# Designing a nanobody against RsfS

The target is ribosomal silencing factor RsfS from Pseudomonadota.

Target sequence: MATAETLRDLAISVLDEHKALDIKSIDVRKQTDITDYLIIASGTSDRHLRALADAVMACMREEGVKPIGKEGLTVGDWALVDLGDVVVHVMRPEVRDFYQLERLWGELPQLRGQNEGR

Starting nanobody, numbered sequentially: EVQLVESGGGVVQPGGSLRLSCAASGFTFSSYDMYWYRQAAGIERELIASIIHRGMKGYVDSVKGRFTISRDNSENTMYLQMNSLRAEDTGLYYCATRDPVNNRLHPVWGQGTLVTVSS

In silico complex, binder last:
Amino acid sequence: MATAETLRDLAISVLDEHKALDIKSIDVRKQTDITDYLIIASGTSDRHLRALADAVMACMREEGVKPIGKEGLTVGDWALVDLGDVVVHVMRPEVRDFYQLERLWGELPQLRGQNEGR
Amino acid sequence: EVQLVESGGGVVQPGGSLRLSCAASGFTFSSYDMYWYRQAAGIERELIASIIHRGMKGYVDSVKGRFTISRDNSENTMYLQMNSLRAEDTGLYYCATRDPVNNRLHPVWGQGTLVTVSS
């Protein structure tokens, strides 16, 4: 079976091949038991977001990985593909800026001993 | 009509605790991600916590370990348990979700509930 790191790398590669913007991978294993990695990327249009999500799912099907879930494929500003050990979010840039998922997860908690006063 | 109503704010001493509630109506609550934002005077509204897909809970670094987000889908209510409160936690707290009617970028907001942490 593909490892979480293999799924992460494949998803990043597919997103890059399909011109996703600002692809970010966040290791969340120390923060939650629900998944291992979050991948966050931007698309330029509703159609582009849908195409990105579809490409990730098609790539995973070729690897024998069925998505556990998918959301927002009919909504044009945010789509999600849940691969179990990896969750992929594709978002319009302004939605990404507003919801700031990276701040929830990507500002790593190493600061717990260092930067509490931020 | 989609509505979010925050409650549970108040005045508390540093180190104290409060539990905020966000009552939701007018949409299928269990189908939507929920978020808490706060706004201190003179500052833009900032995201502080979310409860999203599969119940994943996320927190900004400044509240991790002190705040806990949760939801009760049977009561259409989201909560924010705030412990070890600090003066910098003072502000107006808003819950938010994506517009469930139009599926648009702009979220639906509540009116906010005020939290004041002062000695």

Every structure and binding outcome described here is computed rather than measured.

## Trial 1: R98→Y

What does R98→Y in the binder's CDR3 loop do? It is predicted to weaken binding. Arginine forms a salt bridge with target D77 and rests against target W78, whereas the variant cannot be placed reliably. Losing the charge pair is a plausible cause. The starting design remains the baseline.

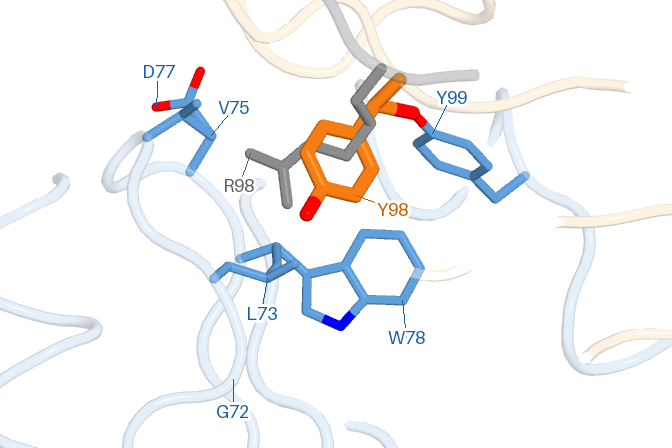
R98→Y near target D77, W78 and Y99, with the old side chain gray, the new one orange and target residues blue. Only one of the repeated predictions is pictured each time, with dashes for its possible hydrogen bonds; the text follows the consensus of the predictions, so the two can differ.

## Trial 2: G55→I and Y59→M

How do two CDR2 swaps, G55→I and Y59→M, fare together? Predicted binding weakens, and neither is kept. The glycine only grazes target I34, and the tyrosine skims target R103 and L104. The variant's position is uncertain, and this trial cannot separate the swaps.

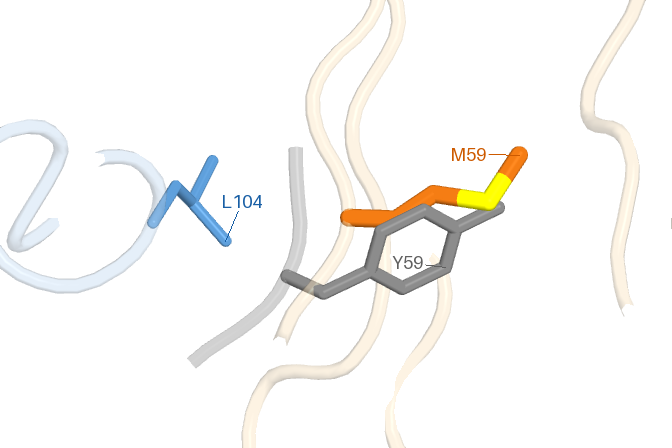
Y59→M beside target L104.

## Trial 3: G55→I

What about G55→I alone? This swap is also predicted to weaken binding, leaving no dependable model of the complex. Glycine has little contact with target I34, so it may matter for its small size or the backbone shapes it allows.

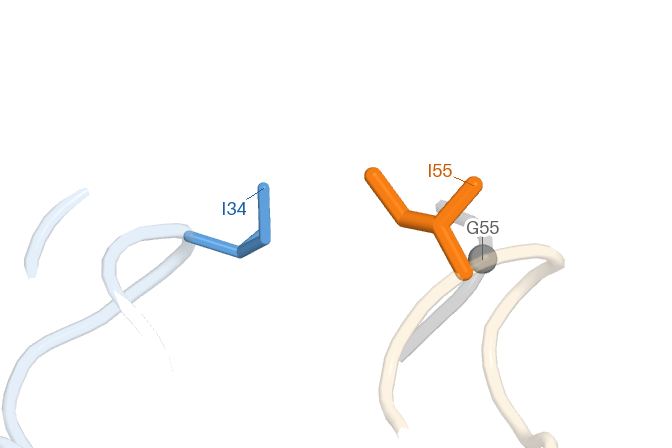
G55→I beside target I34.

## Trial 4: R98→L and R104→K

What follows from pairing R98→L with R104→K in CDR3? Weaker binding is predicted, so the baseline stands. Leucine cannot reproduce binder R98's salt bridge to target D77, which binder R104 only brushes. That loss would fit trial 1, but neither swap is isolated and the variant's placement is unclear.

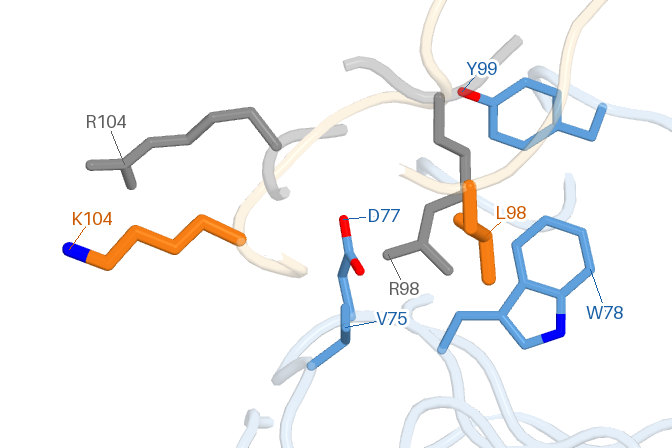
R98→L and R104→K near target V75, D77, W78 and Y99.

## Trial 5: Y59→V

How does CDR2 respond to Y59→V? The swap is predicted to strengthen binding and joins the baseline. Both side chains only graze target R103 and L104, so direct contacts do not explain the gain.

Elsewhere, binder K57 gains a backbone hydrogen bond to target W105, binder R104 replaces N103 against target V75, and binder M56 leaves target I34. Valine may help the neighboring backbone settle differently.

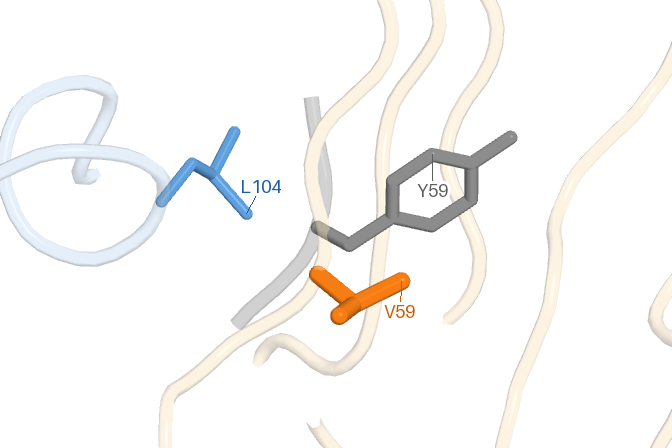
Y59→V beside target L104.

## Trial 6: H53→Y

What does H53→Y do in CDR2? It is predicted to leave binding about the same and is not kept. Histidine hydrogen-bonds to target E71 and D82 and lies against L80 and D82. Tyrosine preserves most of this but trades the E71 bond for packing.

Binder R98's salt bridge to target D77 reappears, while binder R54 and R104 lose packing against target D82 and V75, respectively. These changes may cancel.

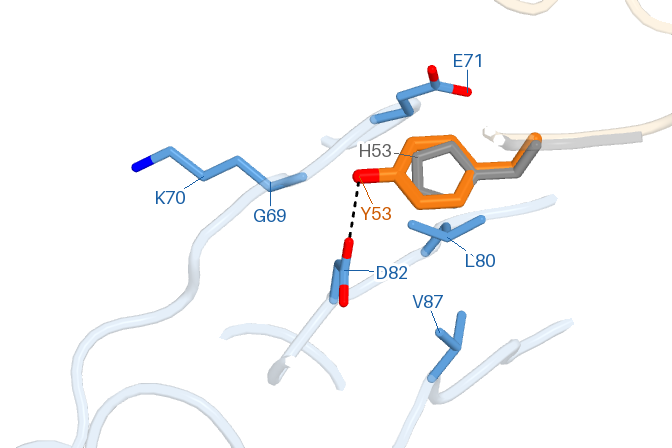
H53→Y among target E71, L80, D82 and V87.

## Trial 7: H53→K

And H53→K at the same position? Predicted binding weakens sharply, with no trustworthy placement. A positive charge might seem suited to target E71 and D82, but flexible lysine probably cannot match a ring's combination of packing and well-aimed hydrogen bonding.

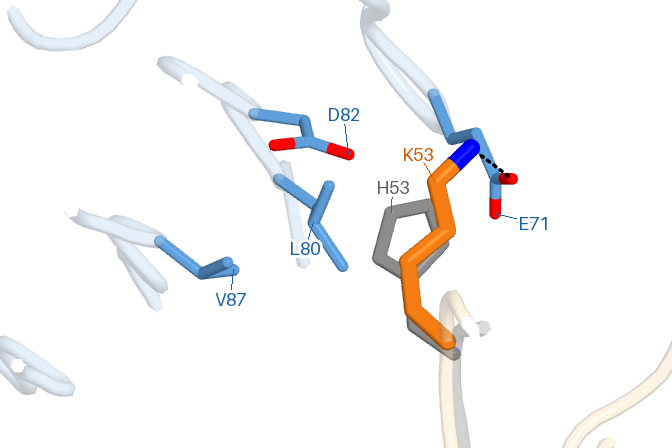
H53→K among target E71, L80, D82 and V87.

## Trial 8: R54→T

What happens with R54→T in CDR2? It is predicted to weaken binding greatly. Arginine forms a salt bridge with target D82, hydrogen-bonds to the target backbone at I34 and G84, and presses against I34 and D82. The variant's contacts are uncertain, but short, neutral threonine probably cannot sustain that network.

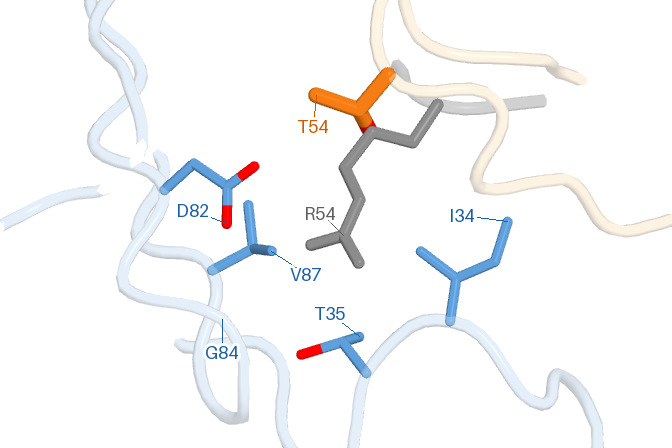
R54→T near target I34, D82 and G84.

## Trial 9: D33→Y

How does D33→Y in CDR1 fare? Much weaker binding is predicted, and the nanobody finds no convincing position. Aspartate only brushes target W78, so its contacts do not explain the loss.

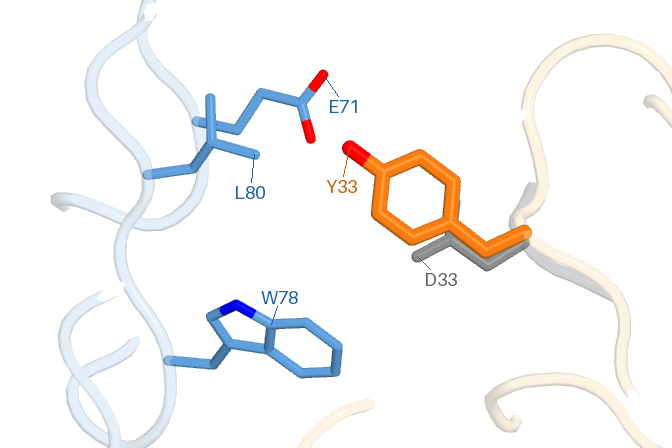
D33→Y, with the variant laid onto the earlier design's pose, near target E71, W78 and L80.

## Trial 10: M56→V

What comes of M56→V in CDR2? The swap is predicted to weaken binding severely. Methionine reaches a largely nonpolar patch formed by target V28, T32, L38 and W105. The variant cannot be placed reliably; valine, though also hydrophobic, may be too short or branched to fit.

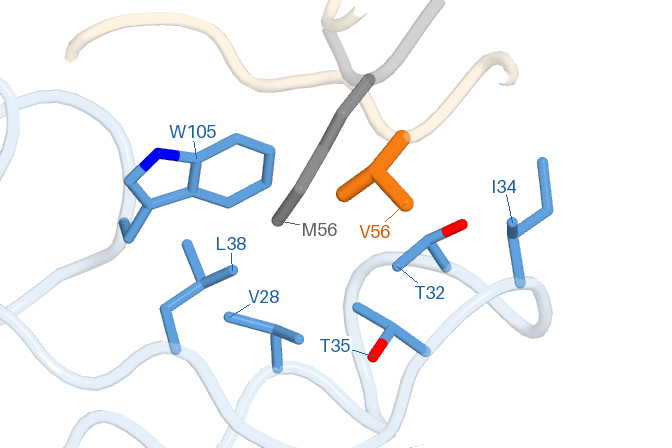
M56→V near target V28, T32, L38 and W105.

## Trial 11: D33→S

What does a small side chain do in D33→S? Again, predicted binding weakens greatly and the complex is uncertain. Since both serine and tyrosine fare poorly, bulk alone is an unlikely explanation. Aspartate may support the loop's shape, although its target contacts cannot establish that.

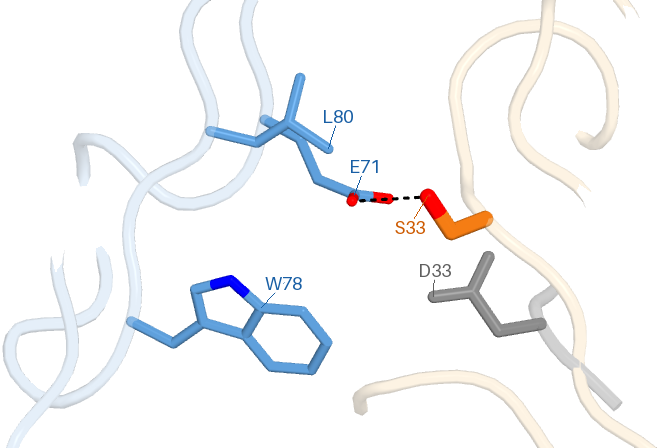
D33→S near target E71, W78 and L80.

## Trial 12: Y35→V and V59→L

What happens when Y35→V in CDR1 accompanies V59→L in CDR2? Together they are predicted to strengthen binding greatly, and both enter the baseline. Binder Y35 lies against target Y99, while V35 meets both F98 and Y99. Binder V59 grazes target R103 and L104, and L59 only the latter.

The nanobody shifts, bringing its D33 against target W78 and Y99, with a backbone hydrogen bond to Y99. Binder R54 loses packing against target D82, as does binder M56 against target V28 and T32. A smaller residue at 35 may let the target's aromatic rings sit closer, but neither swap can be credited alone.

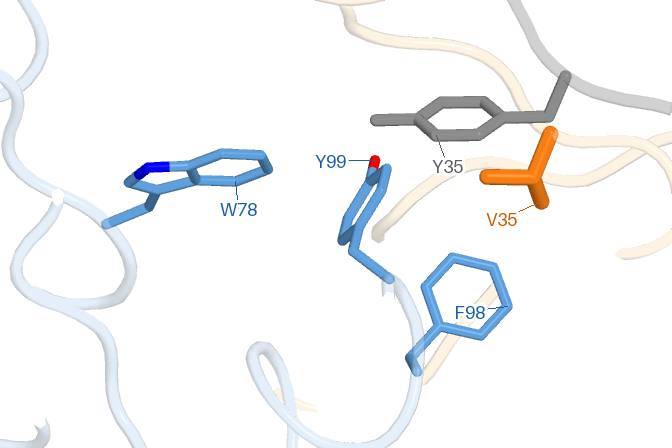
Y35→V near target W78, F98 and Y99.

## Trial 13: H53→L

How does this baseline respond to H53→L? Binding is predicted to weaken. Histidine hydrogen-bonds to target E71 and D82 and touches L80, whereas leucine merely rests against E71. Binder R54 also loses its contacts with target I34, though it regains packing against D82. The acidic pair seems poorly served by a purely nonpolar side chain.

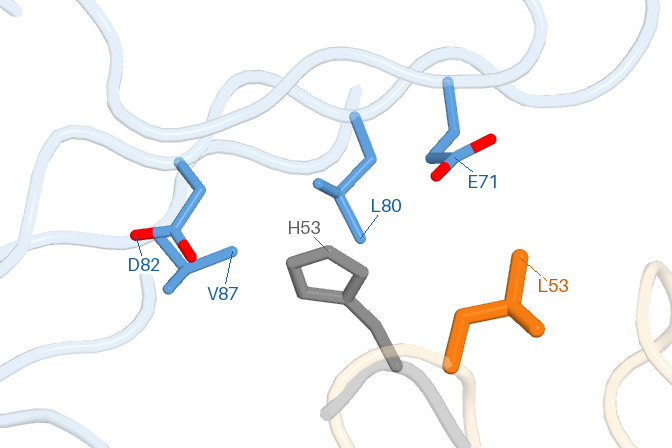
H53→L among target E71, L80, D82 and V87.

## Trial 14: K57→M

What is the effect of K57→M in CDR2? It is predicted to weaken binding. The backbone hydrogen bond to target W105 gives way to a glancing contact, and binder R104 leaves target V75. Methionine has the same backbone groups as lysine, so the swap probably alters how they are positioned.

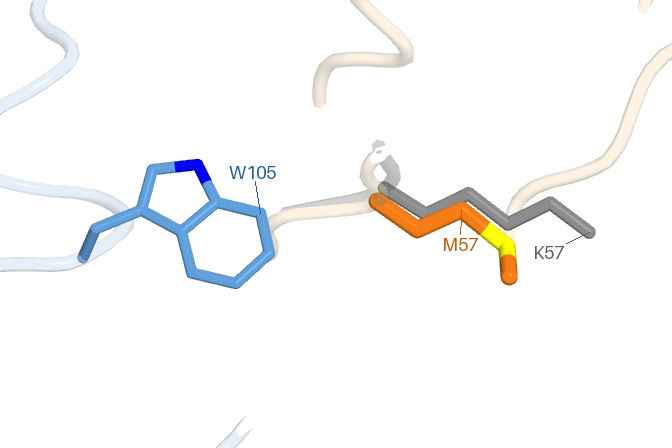
K57→M beside target W105.

## Trial 15: R54→V

Where does R54→V lead? Predicted binding weakens steeply. Valine only skims target L80, giving up arginine's salt bridge to target D82, its hydrogen bonds to the I34 and G84 backbone, and its packing against I34. Binder H53 also loses its bond to target D82. As with threonine, missing reach and charge are likely causes.

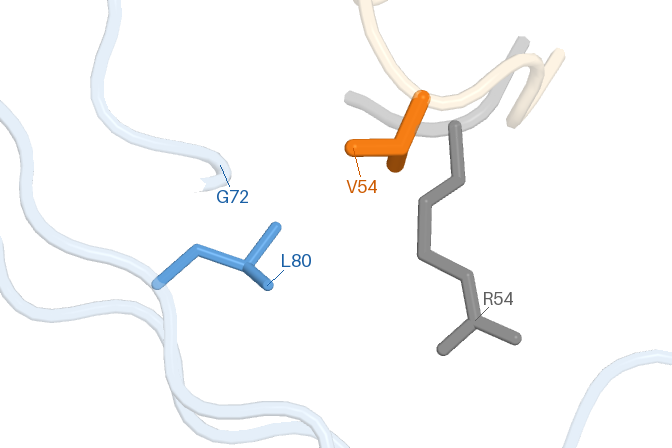
R54→V, with the old binder laid onto the new pose, near target G72 and L80.

## Trial 16: H53→Y

What does H53→Y do with binder V35 and L59 in place? Here it is predicted to strengthen binding and is kept. Tyrosine retains the hydrogen bond to target D82, loses the one to E71, and extends packing from L80 to E71, D82 and V87. Binder R54 loses its hydrogen bond to the target I34 backbone.

The same swap makes little difference in trial 6, so the shifted nanobody may accommodate the larger ring better.

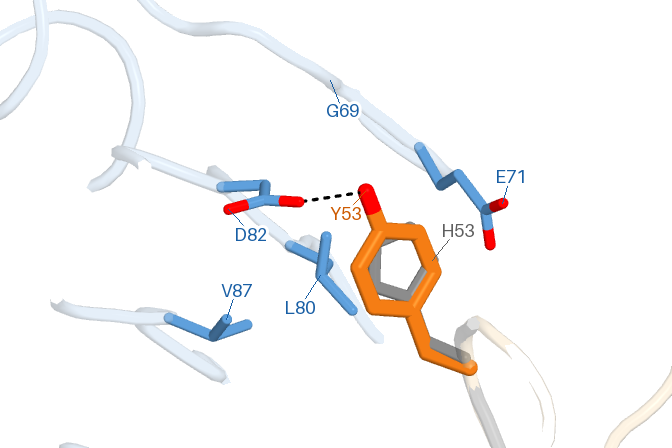
H53→Y among target E71, L80, D82 and V87.

## What the predictions favor against RsfS

The best design carries Y35→V, H53→Y and Y59→L, the last by way of valine. Together these swaps are predicted to strengthen binding greatly over the start, and the modelled interface is confident.

Final sequence: EVQLVESGGGVVQPGGSLRLSCAASGFTFSSYDMVWYRQAAGIERELIASIIYRGMKGLVDSVKGRFTISRDNSENTMYLQMNSLRAEDTGLYYCATRDPVNNRLHPVWGQGTLVTVSS

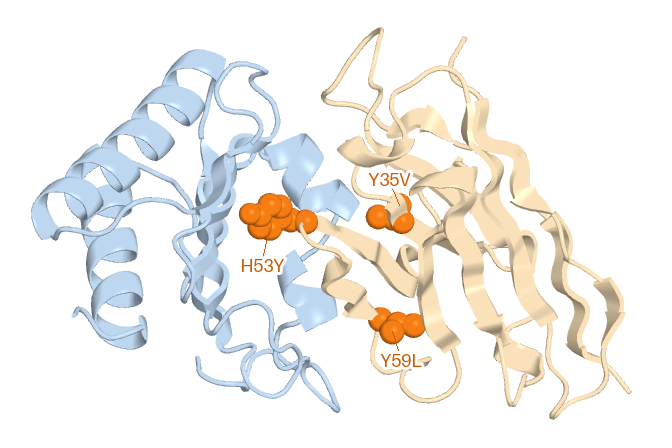
The final complex, with the target pale blue, the binder pale orange and side chains that differ from the start as orange spheres.

The predictions favor a binder that covers target F98 and Y99, here with V35, Y37, P107, W109 and their neighbors. Valine at 35 is supported only together with leucine at 59. Binder D33 is worth keeping, although the reason is unclear.

Opposite target D82 and D77, they favor long, positive arginines at binder positions 54 and 98. Binder position 53 suits a hydrogen-bonding ring, preferably tyrosine once V35 and L59 are present. Near target W105, the binder appears to benefit from M56's hydrophobic reach and K57's backbone hydrogen bond.

In the binder, the predictions disfavor shortening R54 or M56, removing R98's charge, putting lysine or leucine at 53, and the swaps tried at D33, G55 and K57.